# Nanobody design against bacterial ureidoglycolate hydrolase

This site on bacterial ureidoglycolate hydrolase posed a mixed chemical problem. One short helix presented proline and tryptophan beside glutamate and arginine, so a binder had to cover nonpolar rings while accommodating both kinds of charge. All structures and changes in binding described here were predicted, not measured.

Target sequence: MNEQGNQSLTPISSDSPWLERCGTLLRPQNDPAVFGPADADLYFDADGRPRFYVMRIRRRPSVLKAMTRHHRVSQCLGSADAKPWWLAMAPSTESGCPPPASSIALIKFQPGEAIKLHPGTWHAGPFVREQSALFFNLELRTTNEDDHNSLALEHLLHLHLI

Starting nanobody (VHH): DVQLQESGGGSVQAGGSLTLSCTASGLISSIFYTGWYRQAPGKERELIATITSDGRIKYKDSVQGRFIITRDNTGDNTKSTVTLQMNRLKPEDTAVYYCNTVLDTRPQGTWGQGTRVTVSS

Predicted structure:
Amino acid sequence: MNEQGNQSLTPISSDSPWLERCGTLLRPQNDPAVFGPADADLYFDADGRPRFYVMRIRRRPSVLKAMTRHHRVSQCLGSADAKPWWLAMAPSTESGCPPPASSIALIKFQPGEAIKLHPGTWHAGPFVREQSALFFNLELRTTNEDDHNSLALEHLLHLHLI
Amino acid sequence: DVQLQESGGGSVQAGGSLTLSCTASGLISSIFYTGWYRQAPGKERELIATITSDGRIKYKDSVQGRFIITRDNTGDNTKSTVTLQMNRLKPEDTAVYYCNTVLDTRPQGTWGQGTRVTVSS
Repeated sequence: MNEQGNQSLTPISSDSPWLERCGTLLRPQNDPAVFGPADADLYFDADGRPRFYVMRIRRRPSVLKAMTRHHRVSQCLGSADAKPWWLAMAPSTESGCPPPASSIALIKFQPGEAIKLHPGTWHAGPFVREQSALFFNLELRTTNEDDHNSLALEHLLHLHLI
Repeated sequence: DVQLQESGGGSVQAGGSLTLSCTASGLISSIFYTGWYRQAPGKERELIATITSDGRIKYKDSVQGRFIITRDNTGDNTKSTVTLQMNRLKPEDTAVYYCNTVLDTRPQGTWGQGTRVTVSS
């Protein structure tokens, strides 16, 4: 059983304080709550124009080969479904440096939870167990054109979507 | 990097108290937080309490007000002991409890072996 830990990720809770290194967790608030500490502080590059859309994803192999980051926006992701979902994340690194494998976390998000990624946070996903799933995605109009930094990992990581 | 020794646990009647301890040794200066998880039979493992290196504490609602997490480091900074005082225990607190210590750069961290807690009505 000890051989499983070197090339695989088991999820950690979205409650983990470590998540603060990567982003801000968002949970349901009662309407009409006012802006407060439970909200995310959003960043958009001064020349950036927001893009908000519903992203359809398909189930893919539960493996991590590469990670992506965006510097000009604090991208927000939230499930449009009432199901758990997973995201791989790591804190930002220097230019040209992929995140060390040891710094990568697989976070399990509960239904109704969303994440604001800090600018530069490495991420991969979302991952789901279902054949397809819908996500609210907030970014910039040009994020996928001029702010899509992907680097391959040195070693493939297996993801346990439990 | 970090090695954990768990202690405590056992059986108690509802309304009773138990204390769990988790002692970390090794690179304890790099610890970002220590958390307690529990897993009841047939349930998912859940995070119930955390304490960060700068002293911030969070509890899951189901244990808030009943469980108390504390940390005490030795003066030479070679060991860190995190204690979970569990008061007013209920049968639904029956589970295997796991200590998890997470370093700044290693979010998976190190897990204890698990400590069984049984609460009878």

Numbering is sequential along each chain and follows no antibody scheme. Each trial made substitutions in the parent sequence, meaning the best nanobody so far.

## 1. F32I

In CDR1, F32 rested against target P17 and W18. With isoleucine there, the modelled interface deteriorated. No reliable pose emerged, so the idea that a branched side chain could not replace the flat ring remained tentative.

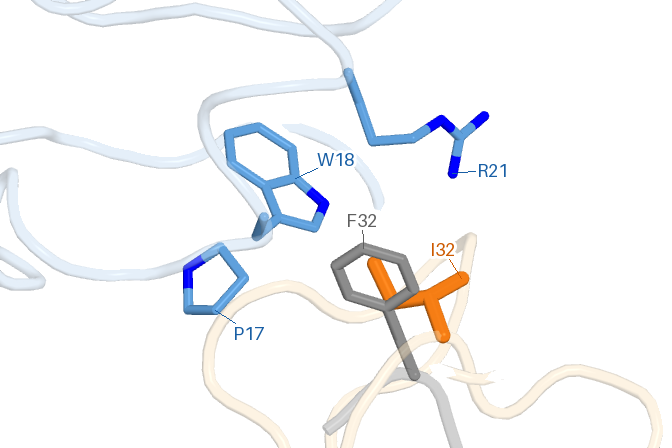
F32I near target P17, W18 and R21, with the old side chain gray, the new one orange and target residues blue. In every panel, a dashed line is a polar contact in that particular model; the text counts only contacts that most of the models share.

## 2. T52F/Q108R

T52 in CDR2 touched target P17, while Q108 in CDR3 lay against target L9 and hydrogen-bonded to the T10 backbone. The pair was expected to enhance affinity and was carried forward.

F52 covered target P17 and E20, R108 kept the backbone bond, and binder K58 gained a salt bridge to target E20, although binder E44 lost one to target K108. Broader coverage of the helix plausibly helped, but neither substitution was isolated here.

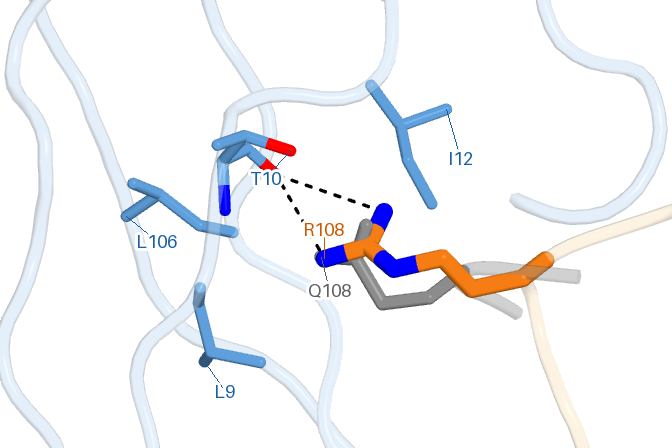
Q108R beside target L9, T10, I12 and L106.

## 3. F52T/R106N

F52 lay across target P17 and E20, whereas R106 only grazed target W18 and S102. The calculation strongly disfavored the pair. T52 reached only P17, and binder K58 lost its bridge to E20. Reduced helix coverage was a likely cause, though N106 may have contributed.

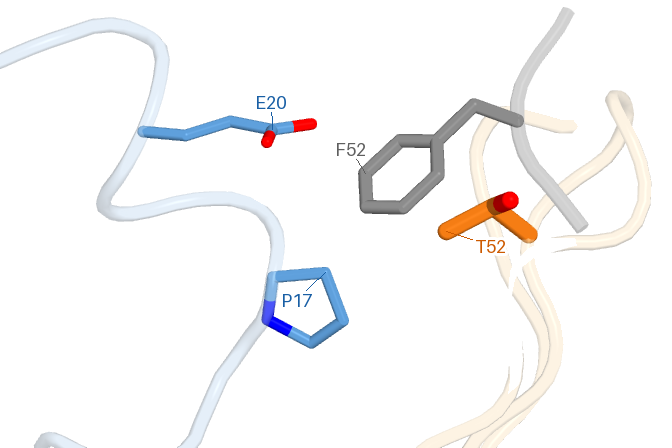
F52T with target P17 and E20.

## 4. S30R

S30 in CDR1 had no persistent contact with the target. The arginine variant was more likely to bind, by the model, and became the parent sequence. R30 found no lasting partner either, so the contacts did not explain the gain.

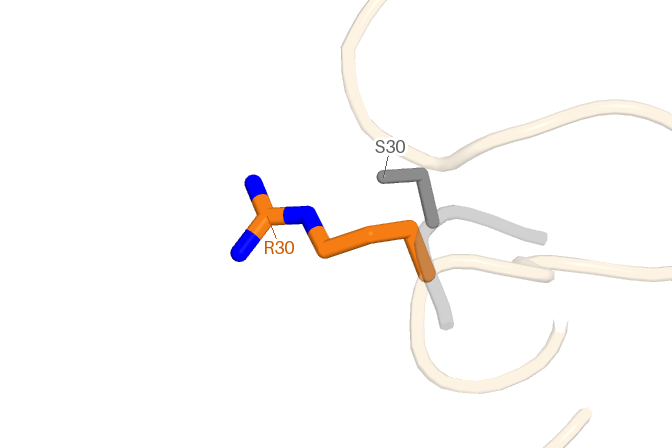
S30R, with no target residue close enough to draw.

## 5. T105L

In CDR3, T105 brushed target W18, R21, S102 and S103. Leucine was expected to reduce affinity. It settled against target P91, while binder D104 traded its backbone hydrogen bond with target R21 for a salt bridge. The larger side chain may have shifted the loop unfavorably.

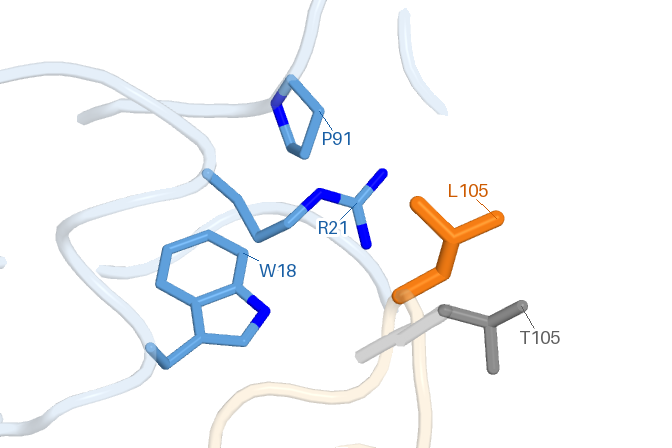
T105L among target W18, R21 and P91.

## 6. F32Y/F52T

F32 contacted target W18 and R21, and F52 covered target P17 and E20. The modelled interface deteriorated sharply. Y32 hydrogen-bonded to E20, but T52 scarcely reached P17. As in trial 3, a large loss accompanied removal of the ring at 52, suggesting a shared cause.

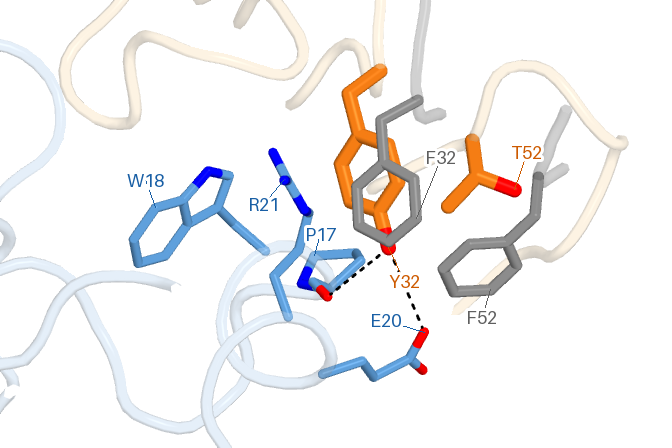
F32Y/F52T against target P17, W18, E20 and R21.

## 7. R106L

R106 made only glancing contact with target W18 and S102. By the model, the leucine variant was less likely to bind. L106 skimmed the same residues, leaving the loss unexplained by contacts, although the missing charge may have mattered.

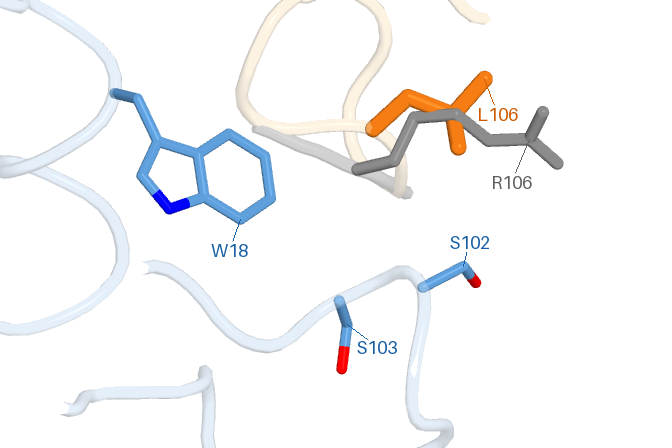
R106L near target W18, S102 and S103.

## 8. F32Y

The F32 ring leaned on target W18 and R21. Tyrosine left predicted affinity essentially unchanged, and the parent sequence was kept. Y32 gained a hydrogen bond to target E20 but left W18, apparently an even trade. This pointed to F52T as the main liability in trial 6.

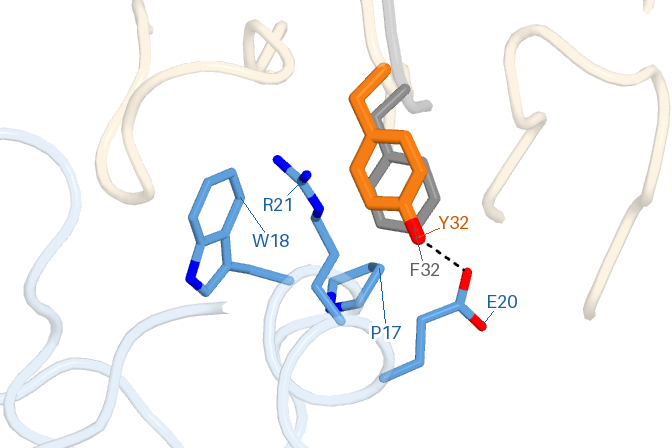
F32Y beside target P17, W18, E20 and R21.

## 9. P107N

P107 in CDR3 nestled among target I12, W18, S103 and A105. Asparagine was expected to reduce affinity greatly. It hydrogen-bonded to the backbone of target I104 but lost I12 and S103, and binder F32 came away from W18. A polar amide seemed a poor replacement for a rigid ring in this largely nonpolar spot.

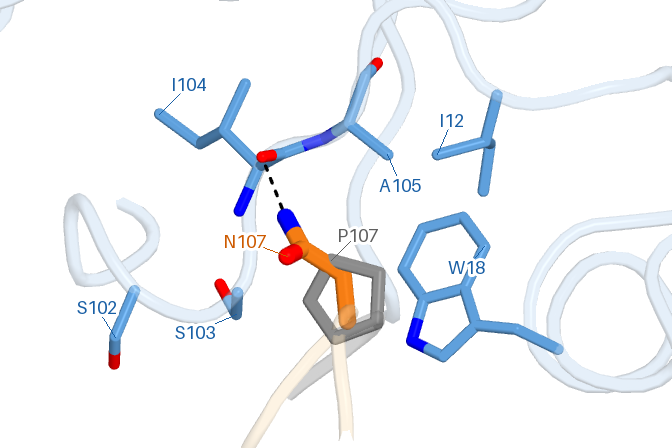
P107N among target I12, W18, S103, I104 and A105.

## 10. R56F

R56 in CDR2 formed a salt bridge with target E20. Phenylalanine was disfavored by the calculation. The uncharged ring made no stable target contact, so losing the charge pair was the likely cost.

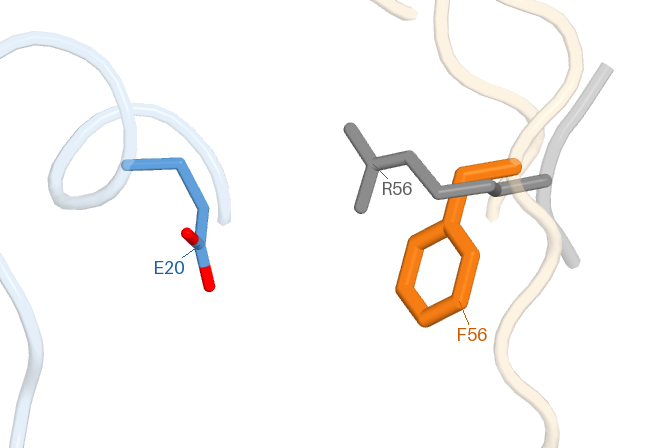
R56F with target E20.

## 11. T105L/P107F

T105 lightly touched target W18, R21, S102 and S103, while P107 fitted against target I12, W18, S103 and A105. The variant was far less likely to bind, by the model.

F107 kept those partners except S103, but binder R108 lost target I12 and its bond to the T10 backbone. Because the loss exceeded that of T105L alone, the bulky ring probably added harm, perhaps by displacing its neighbor.

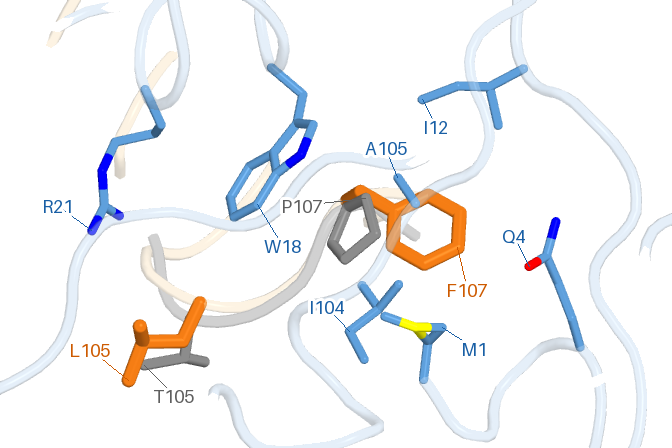
T105L/P107F near target I12, W18, R21 and A105.

## 12. F52H

F52 spanned target P17 and E20. Histidine made the modelled interface deteriorate severely. H52 hardly touched either residue, and the bridge from binder K58 to E20 disappeared. A smaller, more polar ring apparently could not supply the same packing.

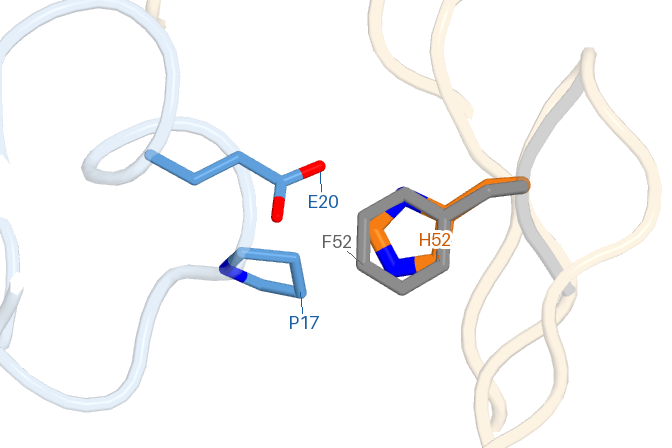
F52H beside target P17 and E20.

## 13. Y33H

Y33 in CDR1 sat against target P17 and W18. The calculation disfavored histidine. H33 retained P17 and hydrogen-bonded to the W18 backbone, which probably did not repay the lost packing against that tryptophan.

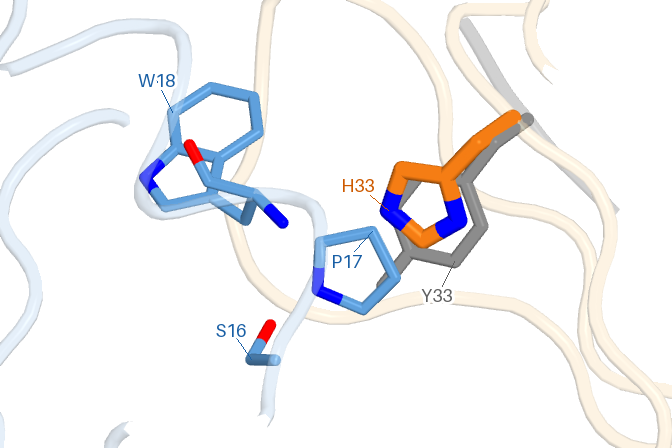
Y33H with target S16, P17 and W18.

## 14. L103P

L103 in CDR3 only grazed target W18. Proline was neither favored nor disfavored by the calculation and was not adopted. Its contact was equally faint, suggesting that the leucine side chain contributed little.

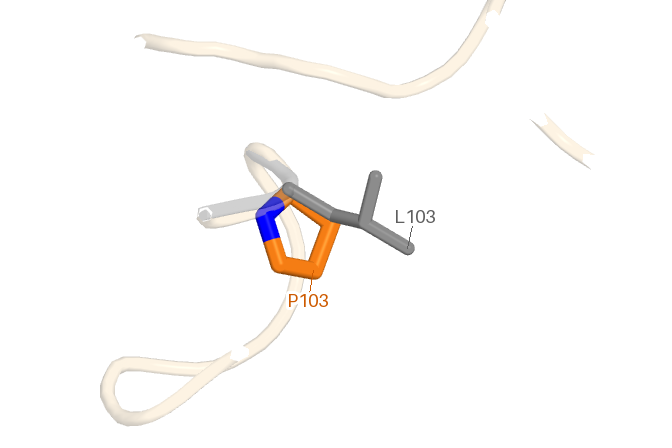
L103P, with no target residue near enough to show.

## 15. F32L/L103I

F32 pressed against target W18 and R21, and L103 brushed W18. Together, the substitutions were expected to reduce affinity substantially. L32 kept only R21, I103 had no lasting contact, and binder D104 lost its backbone bond with R21. Uncovering W18 was a plausible cause, though the two effects could not be separated.

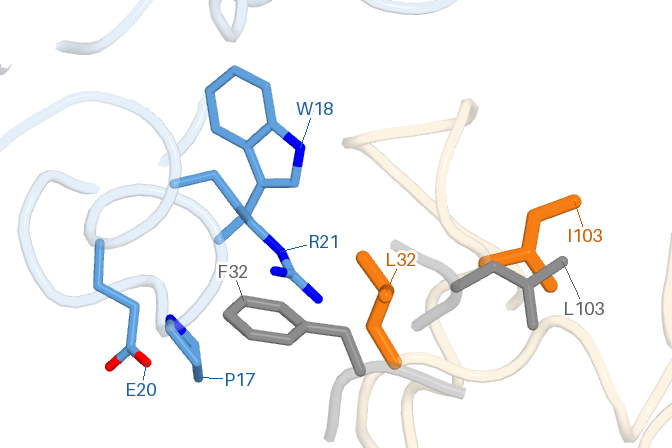
F32L/L103I near target P17, W18, E20 and R21.

## 16. Y33P/T105H

Y33 covered target P17 and W18, while T105 skimmed target W18, R21, S102 and S103. Binding became much less likely, by the model, and the variant could not be placed reliably. Proline removed both an aromatic ring and a backbone NH, possibly disrupting CDR1, but H105 may have shared the blame.

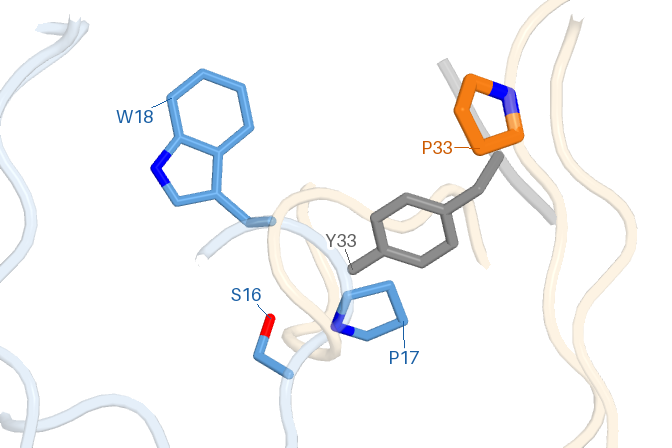
Y33P laid onto the parent's pose, beside target S16, P17 and W18.

## 17. V102L/L103F

Binder V102 and L103 each made marginal contact with target W18. The pair was heavily disfavored by the calculation. L102 now packed against W18 and F103 had no steady partner, while binder F32 and Y33 both lost W18. The added CDR3 bulk may have displaced more useful CDR1 contacts.

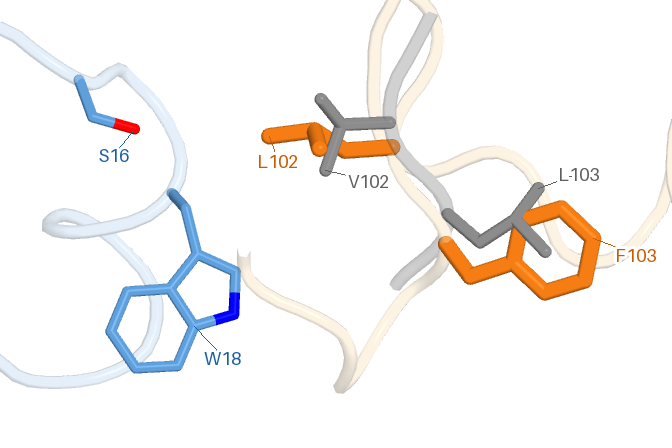
V102L/L103F with target S16 and W18.

## 18. T105R

T105 sat at the fringe of target W18, R21, S102 and S103. With arginine, the modelled interface deteriorated. R105 hydrogen-bonded to the backbone of target S92 but brought its positive charge near R21. Repulsion may have contributed, although the loss with uncharged leucine suggested that size also mattered.

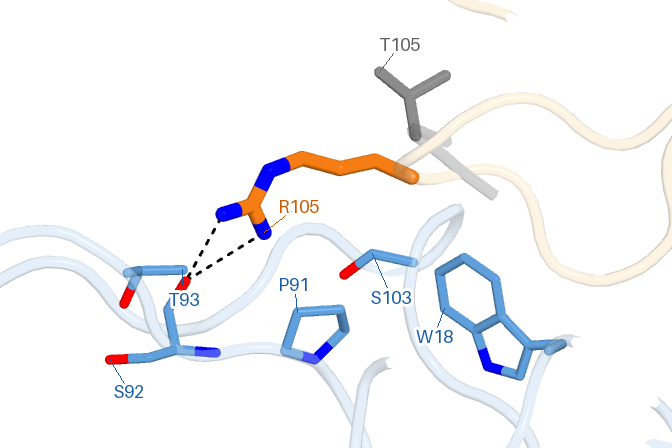
T105R among target W18, P91, S92, T93 and S103.

## The resulting design

The best design, from trial 4, carried S30R/T52F/Q108R. The calculation favored it strongly over the starting nanobody, and its interface was predicted with confidence.

Final sequence: DVQLQESGGGSVQAGGSLTLSCTASGLISRIFYTGWYRQAPGKERELIATIFSDGRIKYKDSVQGRFIITRDNTGDNTKSTVTLQMNRLKPEDTAVYYCNTVLDTRPRGTWGQGTRVTVSS

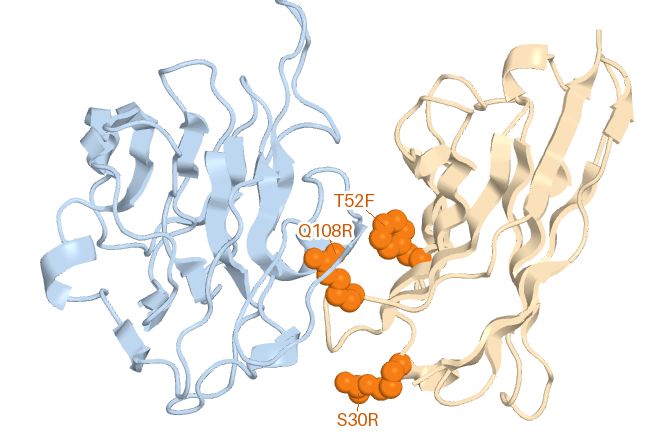
The final complex, with the target pale blue, the binder pale orange and side chains that differ from the start as orange spheres.

## What this target wanted from a binder

The predictions favored broad aromatic coverage of the target helix: phenylalanine at binder position 52 over P17 and E20, tyrosine at 33 over P17 and W18, and phenylalanine at 32 over W18 and R21, with tyrosine also tolerated at 32. The positive side chains of binder R56 and K58 paired with target E20.

In CDR3, the favored arrangement placed a compact proline at 107 among target I12, W18, S103 and A105, with a small threonine at 105. Binder D104 made a backbone hydrogen bond with target R21, and binder R108 engaged target T10 and I12. Arginine was also preferred at binder positions 30 and 106, for reasons the contacts left unclear.

The predictions argued against shrinking the aromatic side chains, removing the charge at 56, replacing P107 or adding bulk to CDR3 near target W18. New hydrogen bonds gained at the expense of packing on W18 brought no predicted benefit.